Minibinder design against a Clostridium siderophore-interacting protein

The target is a siderophore-interacting protein from Clostridium, or possibly one domain of it.

Target sequence: MISEEIKNLYSKIEGMLWNYIALKNEVKNLQLDIEELENDYRGCGSIIYSEKTGETNAFNSSVENEVEHRNKELKFLTKLKRSKEIQVEKVDNALESLSNDEKRVIELKYFGNNRKLGWLKIAEIMGFCDVTCRALKNAAIKKMVLIIFPYKKF

Starting binder sequence: SKAERTKRLLLAMLERQRKAIEELRRREAEMTYSETIDALDEILKNLEEFIFDVDLADELTPEFKRMLMRRRQALTEEARRYRARMQRLKDAQ

Co-folded model of the target and the binder:
Amino acid sequence: MISEEIKNLYSKIEGMLWNYIALKNEVKNLQLDIEELENDYRGCGSIIYSEKTGETNAFNSSVENEVEHRNKELKFLTKLKRSKEIQVEKVDNALESLSNDEKRVIELKYFGNNRKLGWLKIAEIMGFCDVTCRALKNAAIKKMVLIIFPYKKF
Amino acid sequence: SKAERTKRLLLAMLERQRKAIEELRRREAEMTYSETIDALDEILKNLEEFIFDVDLADELTPEFKRMLMRRRQALTEEARRYRARMQRLKDAQ
Repeated sequence: MISEEIKNLYSKIEGMLWNYIALKNEVKNLQLDIEELENDYRGCGSIIYSEKTGETNAFNSSVENEVEHRNKELKFLTKLKRSKEIQVEKVDNALESLSNDEKRVIELKYFGNNRKLGWLKIAEIMGFCDVTCRALKNAAIKKMVLIIFPYKKF
Repeated sequence: SKAERTKRLLLAMLERQRKAIEELRRREAEMTYSETIDALDEILKNLEEFIFDVDLADELTPEFKRMLMRRRQALTEEARRYRARMQRLKDAQ
């Protein structure tokens, strides 16, 4: 039986697969953004022991506001990065459950750098007919649903 | 030749979708409306993906590609009409 919920889960898996490479790259860039923000913060924190100025209150309030803003931005970037990492890690875990052929067809279908391959080209690369390649893809997605959504009943 | 093999494979891909629609019509009384809609959605997805197979077949003439695309479009419209009818029947339950 194929319920509407199961059909929606298959679509979710396919969307996760299409986005997988982009999400991995986004995680890398978010890590770089976090490191850049941390380096600016550390540089700022190694500053001045010129505490003898008479305008300390106004200066300290401005510094405290800038630090608070950076801390909020850092927390936001870290949370965003972790959310994207979780999705990538779920796909990674599901891929580990696939046979070599199943994993290969998923890689060819969804993880291409700049181009989608057609089923004819995928079949040529794998050495199977297109019907077999499509069946491998469908079997792979079914397995991935079970791994990524283990609390759902089928 | 490579071109002839590619023509045969692409025509076979279309024929499998045509036969799948025909089988759904034959088995309509044995299936729920939702099951038929799900099968039609898979057929429509395969027909959409077929566009990429035709686009990437550089060994084929533009004229042959246009013929394949016309047949794909005809099957797509047939499957869409069928799906719409099944959806109306499902909604009437």

All structures and binding outcomes here are computed predictions, not measurements.

Step 1. The starting design, the first reference, receives A3E, Q17E and D38N. A3 and Q17 in helix 1 have no steady target contact, while D38 in helix 2 forms a salt bridge with target K7. The modelled interaction gets stronger, and this variant becomes the reference. E17 forms a salt bridge with target R134, which binder E49 gives up. N38 hydrogen bonds to K7, and E3 makes no steady contact. The new charge pair may help, but no mutation is tested alone.

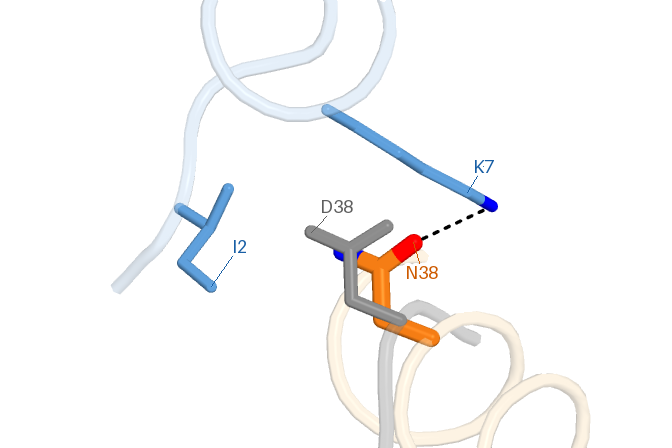
D38N near target I2 and K7, with the old side chain gray, the new one orange and target residues blue. These views use one predicted model apiece and draw its polar contacts as dashes; the text follows the consensus of the predictions, so the two can differ.

Step 2. M86I changes a helix 3 residue with no steady target contact. Predicted binding is essentially unchanged, so the reference stays. I86 does not engage the target either, which probably explains the indifference.

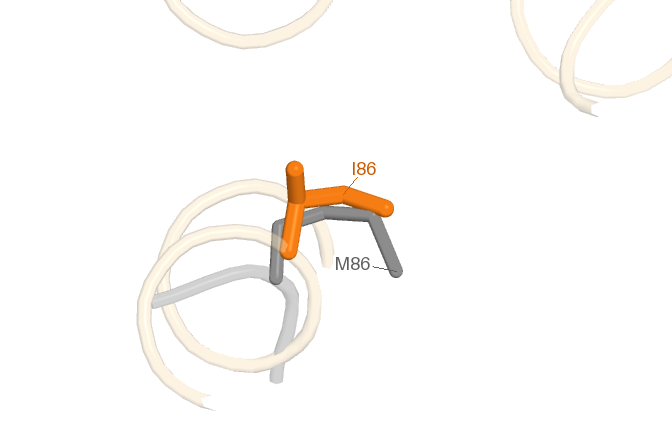
M86I, with no target residue close enough to draw.

Step 3. K2V, D41G and L56M are combined. K2 in helix 1 grazes target E124. In helix 2, D41 pairs with target K7, and L56 rests against the target's R115 and L117. Predicted binding is greatly reduced, and the variant is dropped. It has no reliable pose from which to read contacts. Glycine removes a salt bridge and tends to destabilize helices, making D41G a plausible but unproven cause.

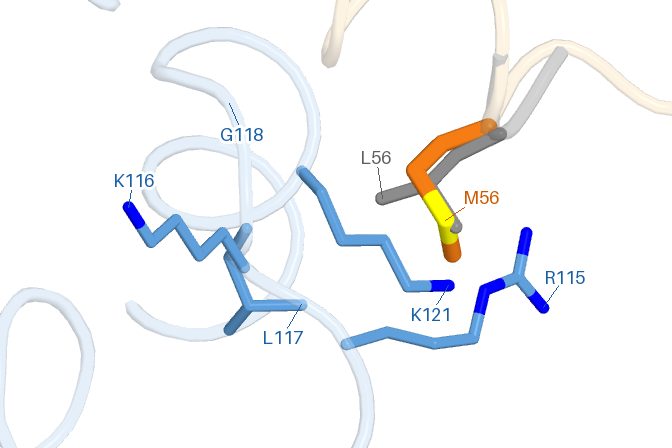
L56M overlaid on the reference pose, near target residues R115 to G118 and K121.

Step 4. K2D accompanies N46F and E49S in helix 2. K2 only brushes target E124, and N46 lies against target R134. E49 forms a salt bridge with target K109 and both hydrogen bonds to and packs against target W119. The modelled interaction gets much weaker, and the reference is kept. The binder cannot be placed with confidence. Serine is probably too short for E49's partners, and phenylalanine offers R134 no hydrogen-bonding oxygen, though the effects cannot be separated.

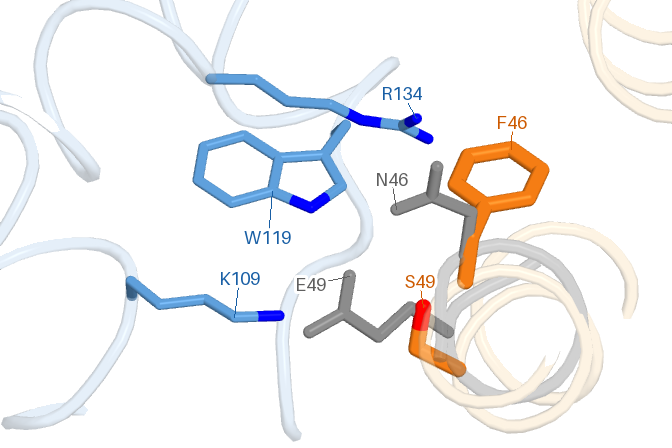
E49S and N46F on the reference pose, with target K109, W119 and R134.

Step 5. E35K and E49D alter helix 2, where E35 touches target M1 and E49 engages target K109 and W119. The pair is predicted to weaken binding sharply and is discarded. No dependable pose emerges. Aspartate keeps the charge but is one carbon shorter, so reach may matter at 49. Alternatively, the reversed charge at 35 may be responsible.

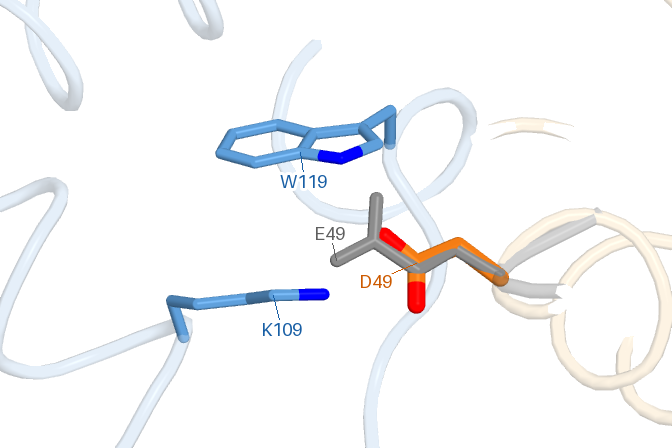
E49D on the reference pose, with target K109 and W119.

Step 6. L9E in helix 1 is paired with D53S in helix 2. L9 packs against target L120. D53 sits against target G118 and L120 and hydrogen bonds to the target backbone at W119, L120 and K121. Predicted binding falls steeply, so neither mutation is kept. The binder's placement becomes uncertain. Either could be costly: glutamate brings charge to a hydrophobic contact, and serine replaces a carboxylate well suited to the backbone NH groups at the start of a helix.

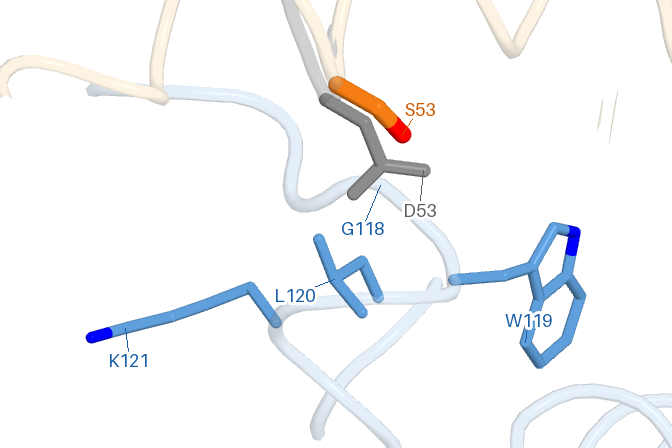
D53S on the reference pose, with target G118, W119, L120 and K121.

Step 7. L56F replaces the helix 2 leucine that lies against target R115 and L117. Predicted binding is improved, giving a new reference. F56 retains those contacts and also reaches target K116 and K121, so the larger ring probably covers this loop better. Binder D58 gains a salt bridge with R115 and binder M13 meets target L120, while the E17 salt bridge and D53's hydrogen bond to K121 disappear.

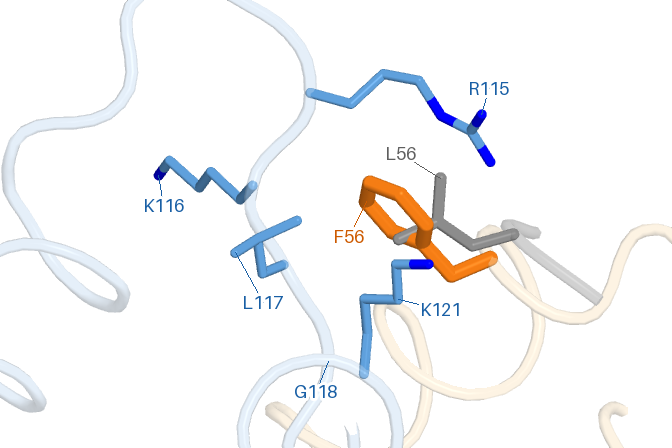
L56F beside target residues R115 to G118 and K121.

Step 8. K2A, L10A and R16Q all fall in helix 1. K2 now has no steady contact, L10 packs against target L120, and R16 forms a salt bridge with target D130. The modelled interaction gets far weaker, and the variant is set aside. Its pose is unreliable. Removing hydrophobic bulk and a charge pair together may leave helix 1 with too little grip.

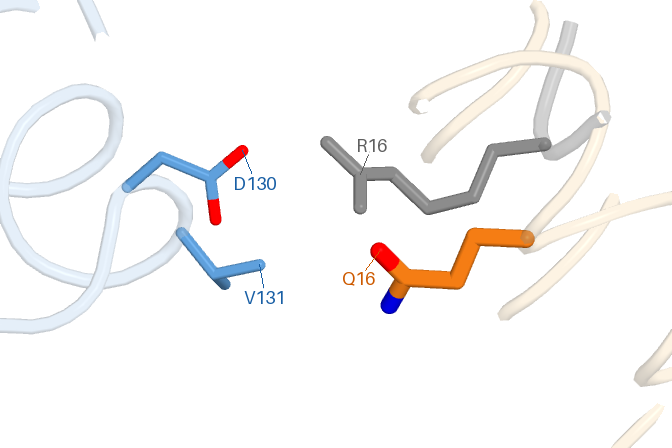
R16Q near target D130 and V131.

Step 9. N46D and F56Q are made in helix 2. N46 hydrogen bonds to target R134, and F56 covers target R115, K116, L117 and K121. Together they are predicted to strengthen binding, and both enter the reference. D46 turns the R134 contact into a salt bridge. Q56 hydrogen bonds to the backbone of target K116 and G118 while still packing against L117 and K121. Binder D55 and D58 lose their links to R115. Better charge pairing and backbone recognition may outweigh that loss, but neither mutation can be credited alone.

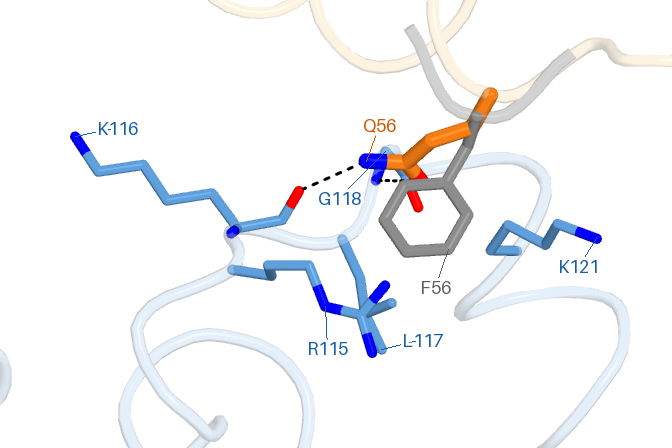
F56Q beside target residues R115 to G118 and K121.

Step 10. M13P and E42A are tested together. M13 in helix 1 packs against target L120 and D130, whereas E42 in helix 2 has no steady contact. Predicted binding is strongly reduced, and the reference stands. Neither new residue holds a target contact. Proline is the likelier cause, since it gives up methionine's packing and interrupts the helix's backbone hydrogen bonds.

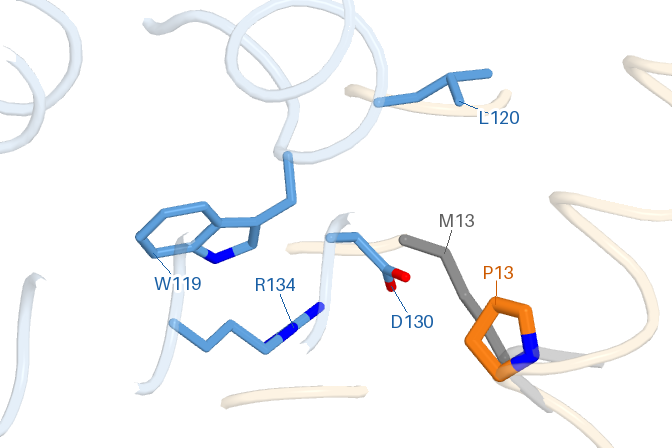
M13P near target W119, L120, D130 and R134.

Step 11. R16Y in helix 1 joins I37R and E49Q in helix 2. R16 pairs with target D130 but also lies near the like-charged target R134. I37 has no steady contact, and E49 engages target K109 and W119. The set is predicted to weaken binding greatly and is not retained. No trustworthy pose is found. Neutral residues at 16 and 49 cannot form the salt bridges, and arginine at 37 might disturb the binder's own packing.

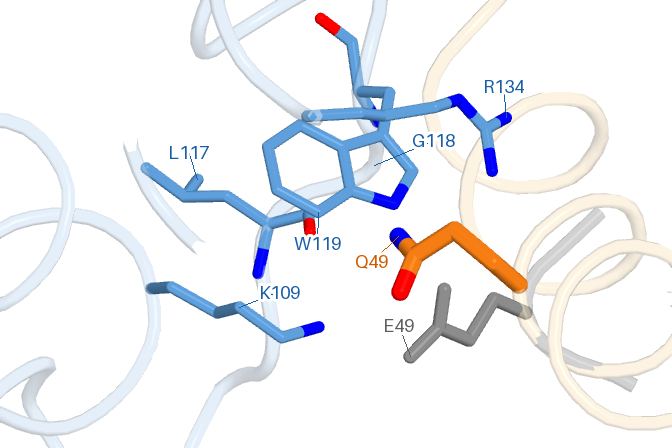
E49Q on the reference pose, with target K109, W119, R134 and nearby loop residues.

Step 12. E49W and F52Q change helix 2. E49 pairs with target K109 and hydrogen bonds to target W119, while F52 leans on target K116. Predicted binding stays about level, and the reference is unchanged. W49 packs against target W18, K116, L117 and W119 and hydrogen bonds to the L117 backbone. Q52 still touches K116, and binder E17 regains its salt bridge with target R134. Broad aromatic packing may compensate for the lost K109 pairing, so an acid at 49 appears not to be essential.

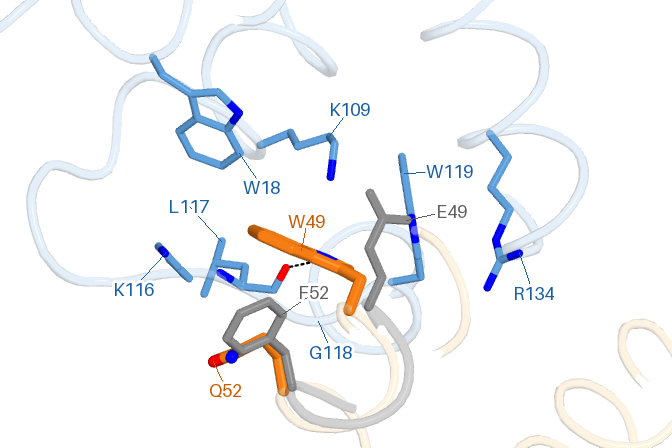
E49W and F52Q, with target W18, K109, K116 to W119 and R134.

Step 13. D46E lengthens the helix 2 acid that pairs with target R134. The modelled interaction holds about steady, and D46 stays. E46 forms the same salt bridge, suggesting that the flexible arginine accommodates either length.

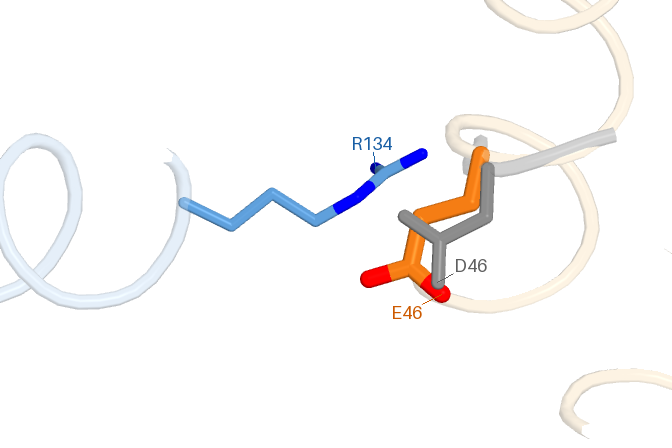
D46E beside target R134.

Step 14. L9F and L10A replace two helix 1 leucines that pack against target L120. Predicted binding is reduced, and the leucines are kept. F9 still meets L120, but A10 scarcely reaches it, and binder Q56 loses contact with target K121. Extra bulk at 9 apparently fails to make up for the gap at 10, though the ring could itself fit poorly.

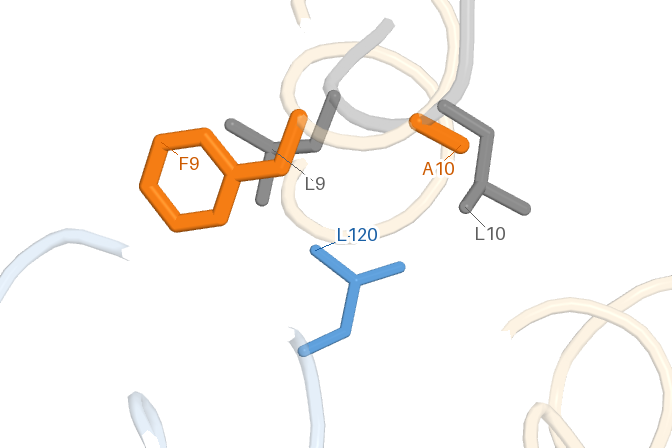
L9F and L10A beside target L120.

Step 15. E49R reverses the charge of the helix 2 residue that engages target K109 and W119. This mutation is predicted to weaken binding severely and is not adopted. R49 packs against W119 and hydrogen bonds to the target L117 backbone, but puts positive charge beside K109. Binder N38 and D41 also lose their bonds to target K7. Since neutral tryptophan is tolerated in step 12, repulsion likely adds to the cost of losing the salt bridge.

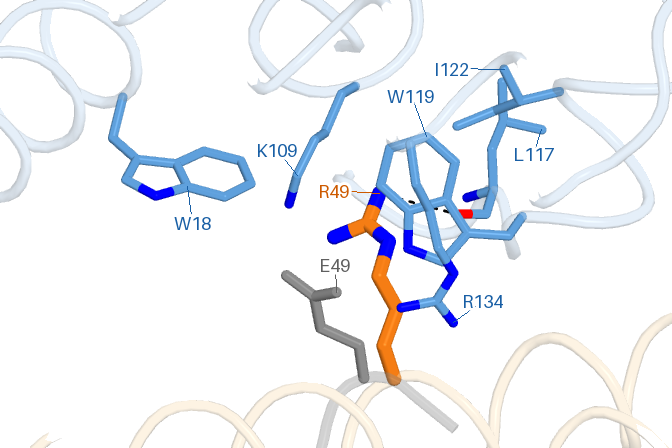
E49R among target W18, K109, L117, W119, I122 and R134.

Step 16. R16N is combined with E49R, replacing the helix 1 partner of target D130 and the helix 2 partner of target K109 and W119. The modelled interaction gets much weaker, and the reference remains. Unlike E49R alone, this variant has no credible pose, which suggests that R16 helps hold the binder in place.

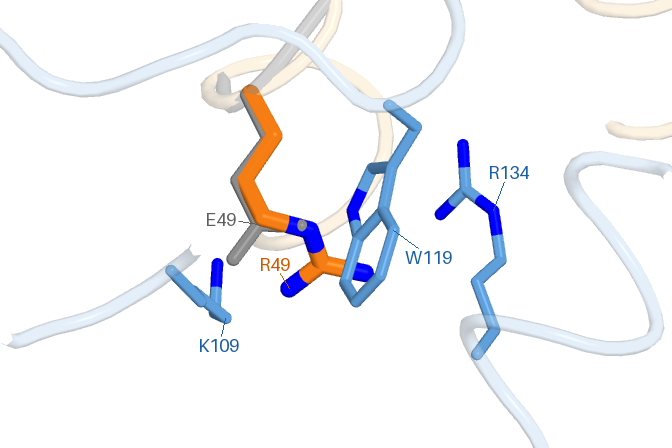
E49R on the reference pose, with target K109, W119 and R134.

The best design comes from step 9 and carries A3E, Q17E, D38N, N46D and L56Q. Its predicted binding is far better than the starting design's, and its interface is modelled with confidence.

Final binder sequence: SKEERTKRLLLAMLERERKAIEELRRREAEMTYSETINALDEILKDLEEFIFDVDQADELTPEFKRMLMRRRQALTEEARRYRARMQRLKDAQ

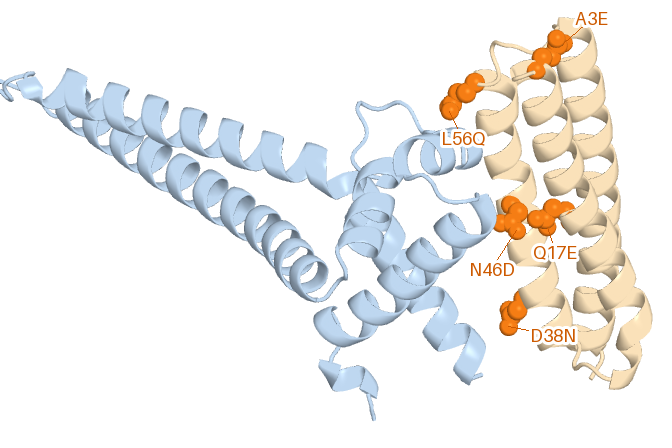
The whole final complex, with the target pale blue, the binder pale orange and side chains that differ from the start as orange spheres.

On helix 1, the predictions favor hydrophobic L9, L10 and M13 around target L120, and arginine at 16 opposite target D130. On helix 2, they favor N38 and D41 facing target K7, K45 facing target E14, and either acid at 46 for target R134. Position 49 suits glutamate for target K109 and W119, with tryptophan a comparable option alongside Q52. The target segment from K116 to K121 is well served by backbone hydrogen bonds from binder D53 and Q56, and phenylalanine at 56 also outperforms leucine.

The clearest thing to avoid is arginine at 49. Evidence from combined mutations also argues against proline or glycine in the contacting helices, charge or lost bulk beside target L120, neutral residues at 16, serine at 53, and serine, aspartate or glutamine at 49.